User: The target is a winged helix-turn-helix domain-containing protein from Burkholderiales: MQPKPFFMQNQFKEAAMLERSRQTVLNSADWLTVAQIAERTGSNQASLHELFGQWVRERRIFTICRDDVDYFPGYGLDAGAGWQPFKGLRTVLEVFGDARDGWGLAYWFLSANSFLEWE

The starting design is a 94-residue minibinder: MSSSSPFEPIREFLDERIEHIMSRPADSPEAEAFKRQALRDLRAMKRAADEASDAEEFVRELREHIPAFFSFADEEGFGHSGSIAFILRSLDDA

Modelled complex:
């Protein structure tokens, strides 16, 4: 038996489950702040912050926010190409459009990762 | 034959994952339920890789058939996301 994917139920009973899910998301991948990326690349942090903000607006990458800190998915960044987002990530974001926000996208990738990486 | 090149690495990877998961014994009701769900989702991904003509179509099929679903049987395997990066990189060439 499986529940319907994310559904339009009132979220009153799911608040505790959501908190556990967010921690699981953050543990599931290499989630990076702009400061961490700047450190790895030797880049100016303010310039990089603006660049990533622009990429979010252009739907080239997404972010999740926890405790007022923005995290970017390491799996979406090509370290061999100057830490630019993979073009394939943009395809995913364009297909989803506004159907999912950053947390919703992170949950979808986590769901896929759970069976792709099982053992 | 127009899409075979960009999806060949993804098809081969998915075939390996399906075989791996099929060969695992399920050691709890949660593991058995997850195994069934995982195979269903992997086979849907494989079908998308076999049938899609470009990356957009492939992703559209994934969105349609891969639900955002959690299993309580999940382990520390969540710290590994190399498969996602591999798929996203492979789509760059589509």
């Amino acid at each position: 038996m499986q529940p319907k994917p994310f559904f339009m139920q009132n979220q009153f009973k799911e608040a505790a489950m959501l908190e556990r899910s967010r921690q699981t998301v953050l543990n599931s991948a290499d989630w990076l702040t702009v400061a961490q990326i700047a450190e790895r690349t030797g880049s100016n942090q303010a310039s990089l912050h603006e660049l990533f903000g622009q990429w979010v607006r252009e739907r080239r990458i997404f972010t999740i926010c926890r405790d007022d800190v923005d995290y970017f998915p390491g799996y979406g960044l090509d370290a061999g190409a100057g830490w630019q987002p993979f073009k394939g990530l943009r395809t995913v974001l364009e297909v989803f459009g506004d159907a999912r926000d950053g947390w919703g996208l992170a949950y979808w990738f986590l769901s896929a990762n759970s069976f792709l990486e099982w053992e | 034959m127009s899409s075979s090149s960009p999806f060949e690495p993804i098809r081969e990877f998915l075939d390996e994952r399906i075989e791996h998961i099929m060969s695992r014994p399920a050691d709890s009701p949660e593991a058995e339920a997850f195994k069934r769900q995982a195979l269903r989702d992997l086979r849907a991904m494989k079908r998308a890789a076999d049938e899609a003509s470009d990356a957009e179509e492939f992703v559209r099929e994934l969105r349609e058939h891969i639900p955002a679903f959690f299993s309580f049987a999940d382990e520390e395997g969540f710290g590994h996301s190399g498969s996602i990066a591999f798929i996203l990189r492979s789509l760059d060439d589509a």

Where do they meet?

Reply: All structures and binding effects described here are computed, not measured. The site is largely helical. Binder helices 1 and 2 cover target Phe115, Leu116 and Trp118, helix 3 lies against target Val95 and Trp108, and helix 4 meets target Tyr75 and Phe86. A long binder loop crosses target Leu110 and Ser111. The starting design is our template until a mutant improves on it.

User: What do the binder substitutions Phe72Leu, Asp74Ile, Phe78Leu and Gly82Pro do?

Reply: Predicted binding is much weaker. Binder Phe78 rests on target Thr24, Leu110 and Ser114, whereas leucine meets target Asn113 and Glu117. Losing that aromatic packing may outweigh the new contacts from binder Ile74 and Pro82, though no substitution is isolated.

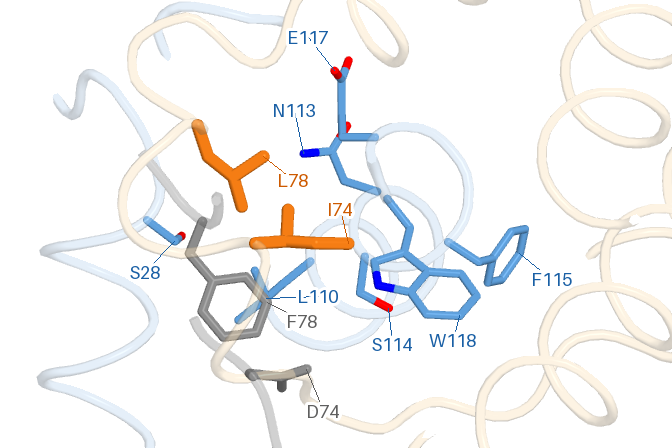
Phe78Leu and Asp74Ile, with old side chains gray, new ones orange and target residues, including Leu110, Ser114 and Trp118, blue. These views use one predicted model apiece and draw its polar contacts as dashes; the text counts only contacts that most of the models share.

User: How about Phe34Ala, Pro67Val, Phe69Gly and Asp92Arg?

Reply: These are expected to hurt badly. No reliable binding arrangement emerges, so the new contacts are unknown. Removing binder Phe34's ring from target Phe115 and Trp118 could contribute, as could loosening the loop.

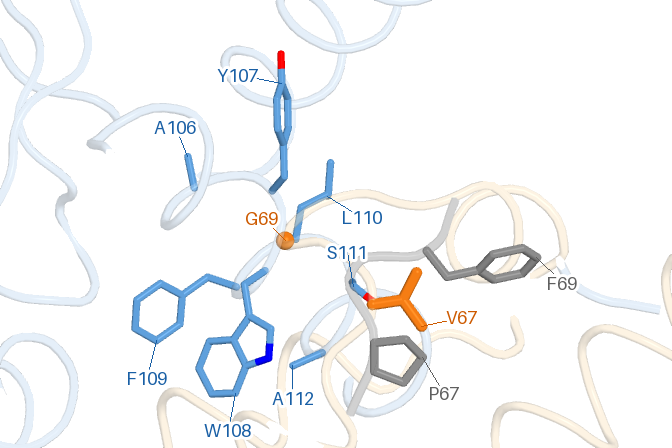
Phe69Gly and Pro67Val, laid onto the template's pose, near target Tyr107 and Ser111.

User: And Arg60Ser with Phe70Ala?

Reply: The pair is predicted to be tolerated, with no real change, and is not kept. Binder residue 60 mostly lets go of target Val95, and residue 70 leaves target Leu110. Neither large side chain appears essential.

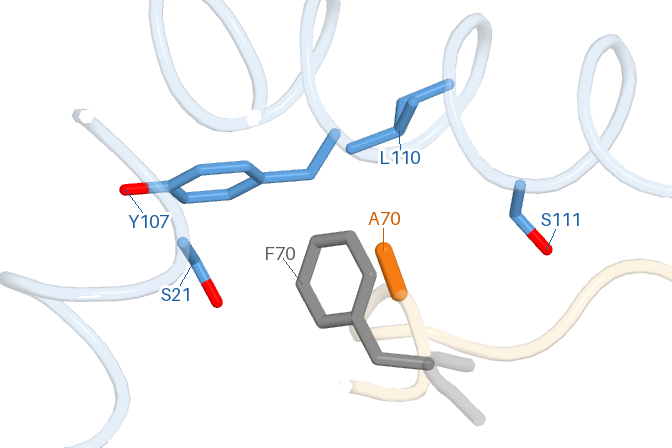
Phe70Ala beside target Tyr107, Leu110 and Ser111.

User: What happens with Phe13Tyr, Arg24Tyr, Phe34His and Phe70Ile?

Reply: Predicted affinity is far lower. Binder Tyr24 adds a hydrogen bond to target Glu119, but positions 13, 34 and 70 lose their packing on target Leu116, Phe115 and Leu110, respectively. The polar gain probably cannot replace that hydrophobic cover.

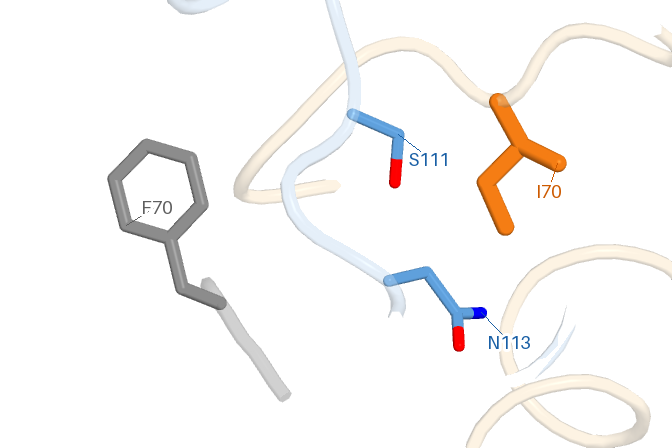
Phe70Ile near target Ser111 and Asn113, with the old binder laid onto the new pose.

User: What about Leu42Ile and Arg63His?

Reply: This mutant is predicted to bind more weakly. Binder Ile42 keeps target Phe115 and adds Leu116. Binder His63 still lies against target Val95 and Phe96 but lacks arginine's hydrogen bond to the Val95 backbone, perhaps because it is too short.

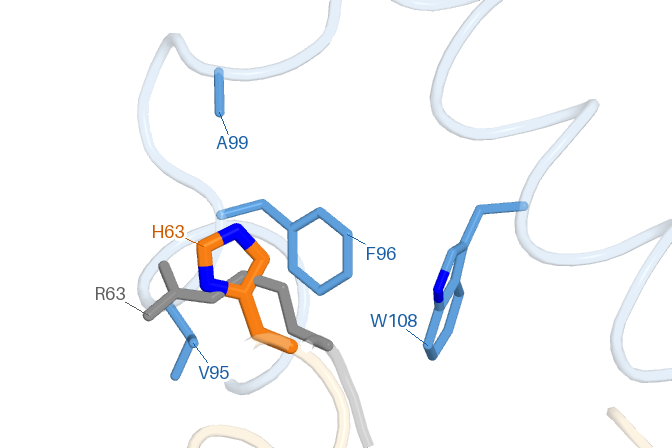
Arg63His beside target Val95, Phe96 and Trp108.

User: His20Lys with Phe78Gly?

Reply: The combination is predicted to be very damaging. Binder Lys20 forms a salt bridge with target Glu119, but Gly78 gives up the ring's contacts with target Thr24, Leu110 and Ser114. Lost packing and a floppier loop are plausible causes.

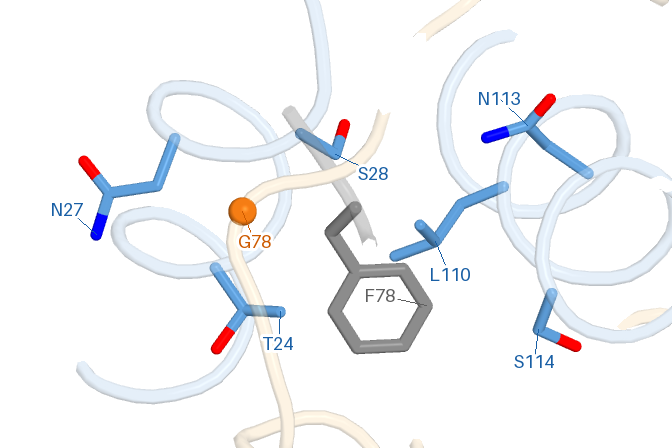
Phe78Gly with target Thr24, Leu110 and Ser114.

User: How do Arg63Asn and Ile66Lys fare?

Reply: Predicted binding is far weaker, and the binder shifts. Its residue 63 loses target Val95, while residue 66 loses target Phe115 and a backbone hydrogen bond to target Trp108. A charged lysine probably suits these aromatic surroundings poorly.

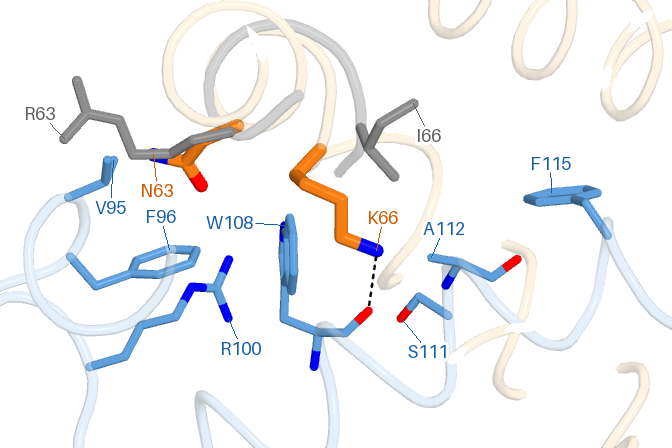
Arg63Asn and Ile66Lys among target Val95, Trp108 and Phe115.

User: What if His20Lys is paired with Phe70Glu?

Reply: That is expected to hurt. Neither new side chain holds a lasting contact with the target. Since alanine appears tolerated at binder position 70, the cost may come from the new charges more than from the missing ring.

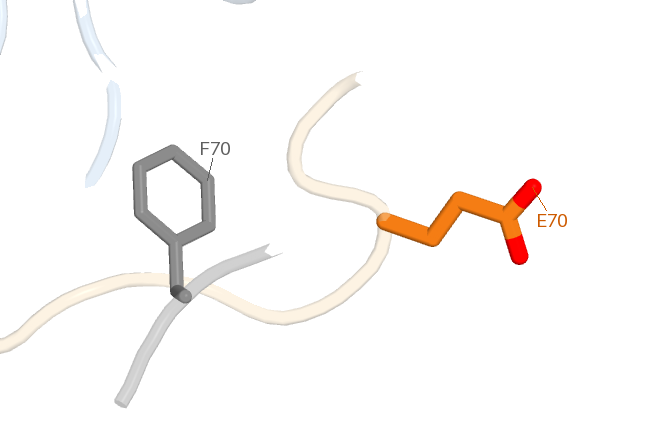
Phe70Glu, with the old binder laid onto the new pose and no target residue close enough to draw.

User: And Arg17Ile, Arg24His, Ala68Gln and Glu75Lys?

Reply: Predicted affinity is much lower, and the complex cannot be modelled with confidence. Binder Arg17 normally hydrogen-bonds to the backbone of target Leu116 and Trp118. An isoleucine side chain cannot, which is one possible cause.

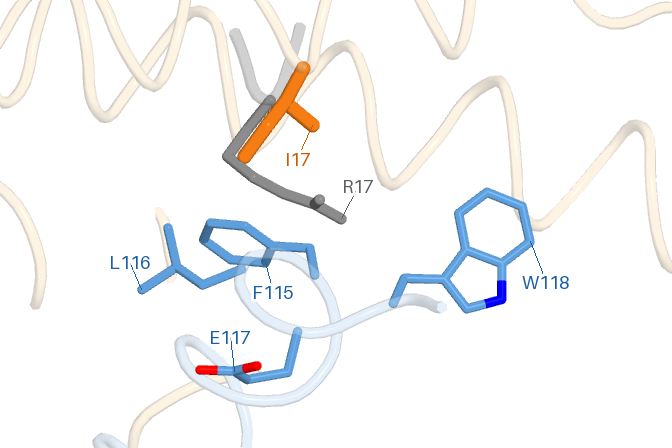
Arg17Ile, laid onto the template's pose, near target Leu116 and Trp118.

User: What do Asp41Asn and Asp92Ser do?

Reply: This mutant is predicted to bind more tightly and becomes the template. Binder Asn41 stays against target Phe115. Binder Ser92 keeps the hydrogen bonds to the backbone of target Lys87 and Gly88, though it leaves target Phe86. No added contact explains the gain. Both substitutions remove a negative charge, which may make these positions cheaper to bury.

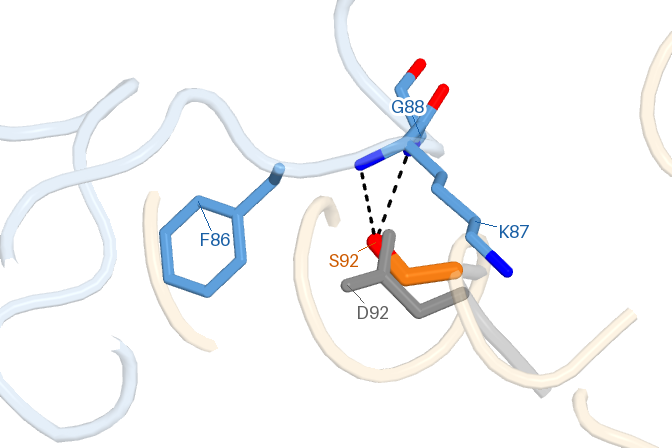
Asp92Ser beside target Phe86, Lys87 and Gly88.

User: How about Lys35Gln, Met45Leu, Ile66Phe and Leu91Arg?

Reply: They are predicted to be severely damaging, leaving no trustworthy model of the complex. In the template, binder Lys35 touches target Trp118, while binder Met45 and Ile66 meet target Phe115. Reshaping that cluster may spoil its fit.

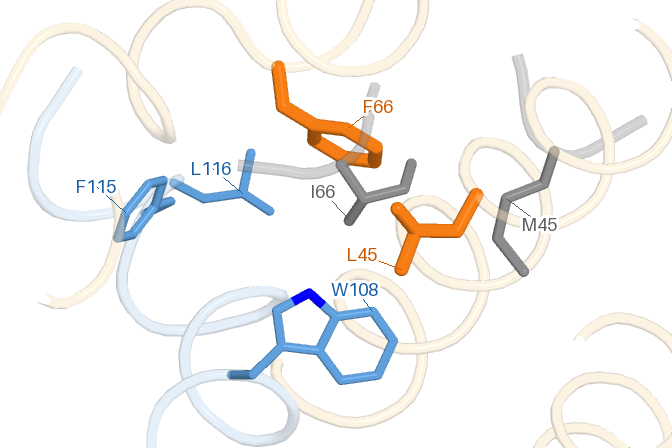
Met45Leu and Ile66Phe with target Trp108, Phe115 and Leu116.

User: Ser71Glu with Ala85Ser?

Reply: Predicted binding is about the same, so the template stays. Binder Glu71 only grazes target Tyr107. Binder Ser85 trades packing on target Tyr75 for a hydrogen bond to its backbone, apparently an even exchange.

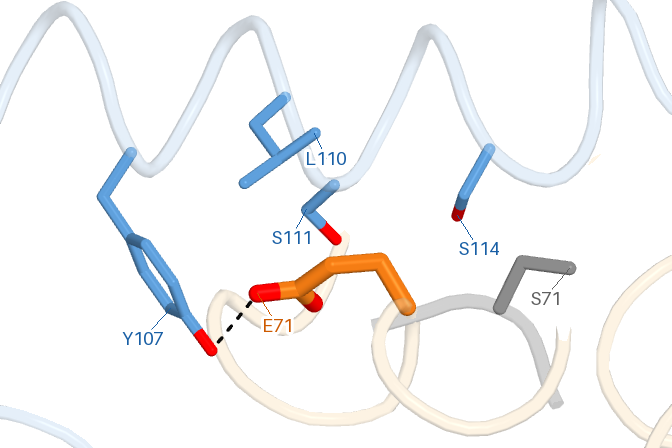
Ser71Glu near target Tyr107, Leu110 and Ser111.

User: What about Arg24Glu and Ile84Met?

Reply: These are expected to hurt greatly. Binder Arg24 lies along target Trp118 and hydrogen-bonds to the backbone of target Glu119. Glutamate loses nearly all of this, possibly through charge repulsion. Binder Met84 keeps isoleucine's partners and adds target Ala112, but binder Met45 and Ile66 come off target Phe115, so either substitution could be responsible.

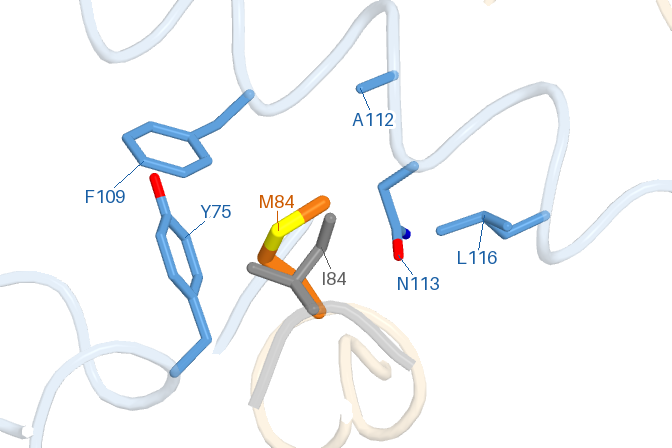
Ile84Met among target Tyr75, Phe109, Ala112 and Asn113.

User: And Gln37Leu, Phe70Pro, Asp74Leu and Ser81Gly?

Reply: The set is predicted to be advantageous, and all four enter the template. Binder Leu37 and Leu74 reach target Phe115 and Trp118, respectively, where their polar predecessors make no stable contact. Binder Pro70 sits on target Tyr107, Leu110 and Ser111, while Gly81 only brushes the surface. Extra cover for the aromatic rings and a stiffer loop at the proline may both help, but the credit cannot be divided.

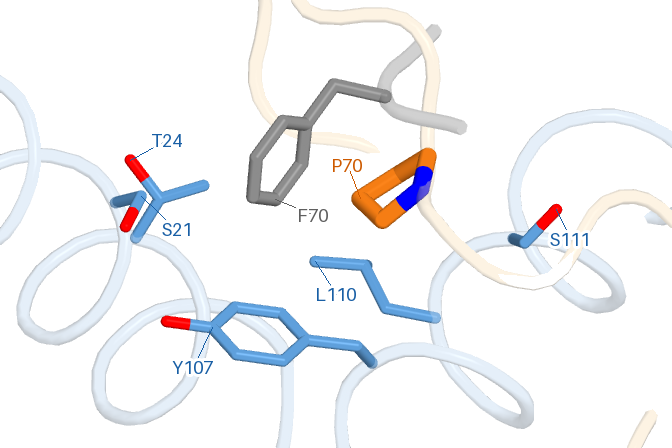
Phe70Pro beside target Tyr107, Leu110 and Ser111.

User: How do Ile21Tyr, Phe69Val, Gly81Glu and Ser92Asp fare?

Reply: Predicted affinity is lower. Binder positions 21, 69 and 81 all gain hydrogen bonds, but Asp92 puts a negative charge near target Asp78. Repulsion there would fit the earlier predicted gain in the mutant carrying Ser92.

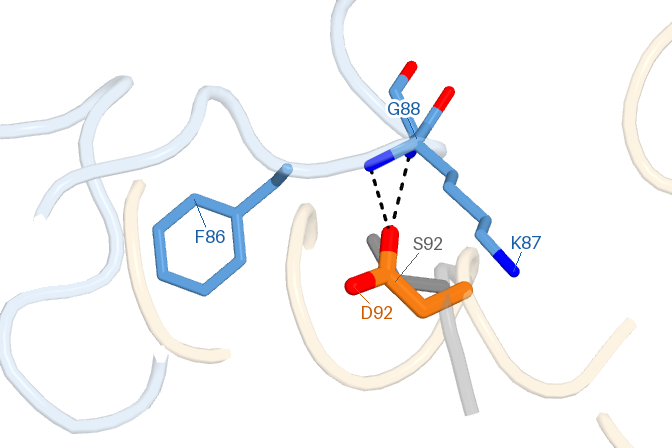
Ser92Asp with target Phe86, Lys87 and Gly88.

User: Ser4Lys with Ala85Ser?

Reply: Predicted affinity is essentially unchanged, and neither is kept. Binder residue 4 stays out of the interface. Binder Ser85 again bonds to the backbone of target Tyr75, while binder Leu88 loses touch with that tyrosine, perhaps cancelling any benefit.

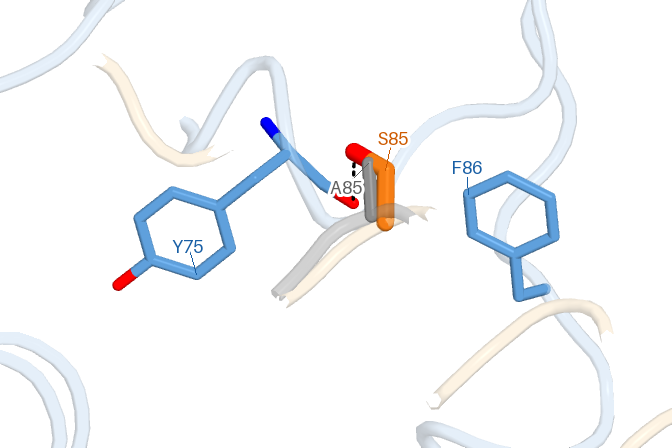
Ala85Ser beside target Tyr75 and Phe86.

User: What happens with Glu75Thr, Gly81Leu, Ile84Glu and Ala85Tyr?

Reply: The mutant is predicted to bind much more weakly. Binder Glu84 still meets target Tyr75, Phe109 and Asn113, but burying a carboxylate against aromatic rings is probably costly. Added bulk at binder positions 81 and 85 may also matter, and binder Gly82 loses its backbone hydrogen bond to target Glu117.

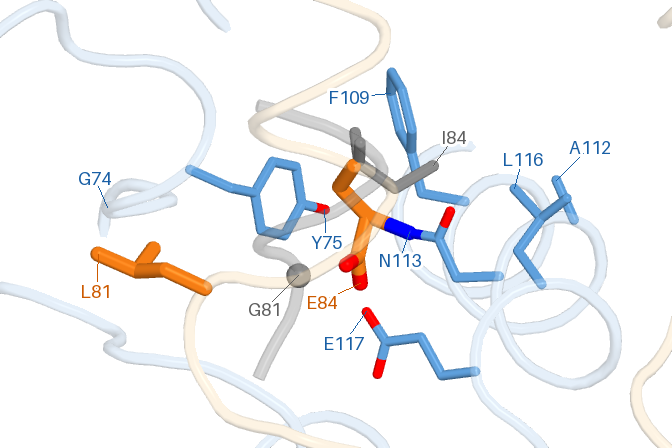
Ile84Glu and Gly81Leu near target Tyr75, Phe109 and Asn113.

User: What about Arg63Ile and Ala73Ile?

Reply: Predicted binding is weaker. Binder Ile73 finds no partner on the target. Binder Ile63 adds packing on target Trp108 but, like histidine and asparagine, lacks the hydrogen bond to target Val95, suggesting that this bond matters.

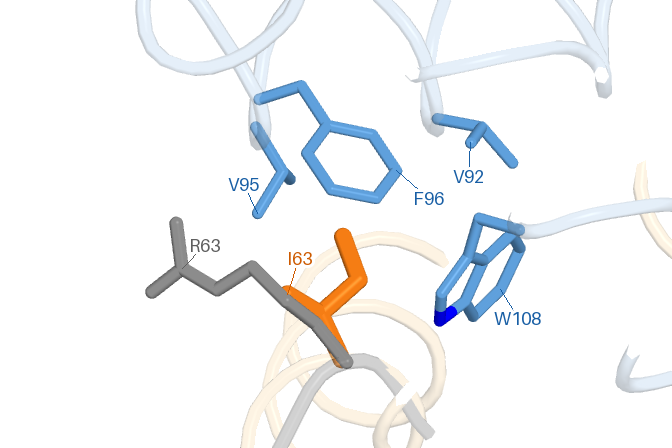
Arg63Ile among target Val95, Phe96 and Trp108.

User: And Phe13Val, Leu42Ile, Glu56Ser and Gly81Met?

Reply: They are expected to hurt. Binder Met81 gains broad contact, including target Tyr75, Phe109 and Leu110, yet binder Phe34 leaves target Ser114 and binder Ile87 leaves target Leu116. The contacts do not clearly explain the result.

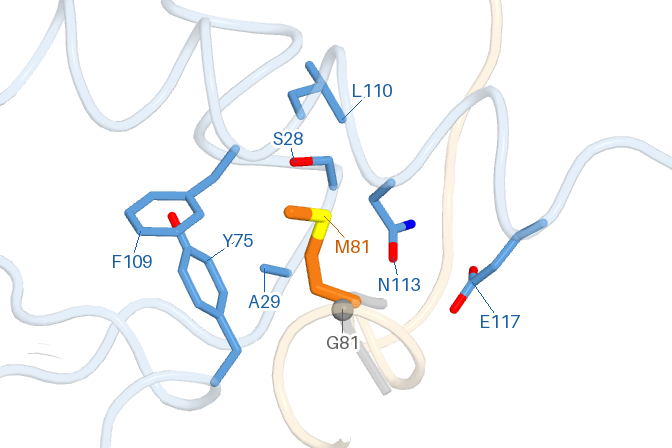
Gly81Met near target Tyr75, Phe109 and Leu110.

User: Which design is best overall?

Reply: The one carrying Gln37Leu, Asp41Asn, Phe70Pro, Asp74Leu, Ser81Gly and Asp92Ser. It is predicted to bind more tightly than the start, with a confidently modelled interface.

Its sequence is: MSSSSPFEPIREFLDERIEHIMSRPADSPEAEAFKRLALRNLRAMKRAADEASDAEEFVRELREHIPAFPSFALEEGFGHGGSIAFILRSLSDA

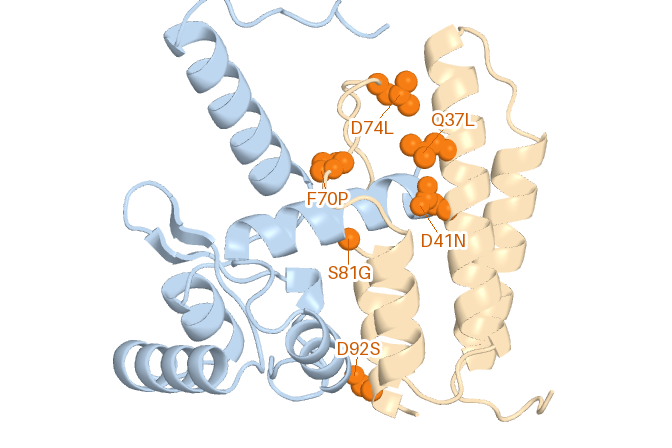
The whole final complex, with the target pale blue, the binder pale orange and side chains that differ from the start as orange spheres.

User: So what does this target want from a binder?

Reply: The predictions favor hydrophobic cover over target Phe115, Leu116 and Trp118, supplied by binder Ile21, Phe34, Leu37, Leu42, Met45 and Leu74. They also favor nonpolar side chains at binder 59, 62 and 66, along target Val95 and Trp108, and at binder 84 and 88, against target Tyr75.

The favored polar anchors grip the target's backbone: long arginines at binder 17, 24 and 63, and a small, neutral serine at 92. Binder Ser83 holds target Glu117, and uncharged Asn41 borders target Phe115. The preferred binder loop has Pro70, an aromatic Phe78 and a tiny Gly81, while position 85 accepts alanine or serine.

Because substitutions come in groups, these preferences are inferences. The predictions argue against replacing those arginines, removing the phenyl rings at binder 34 or 78, adding bulk at 81, burying charge at 66 or 84, and placing an acid near target Asp78.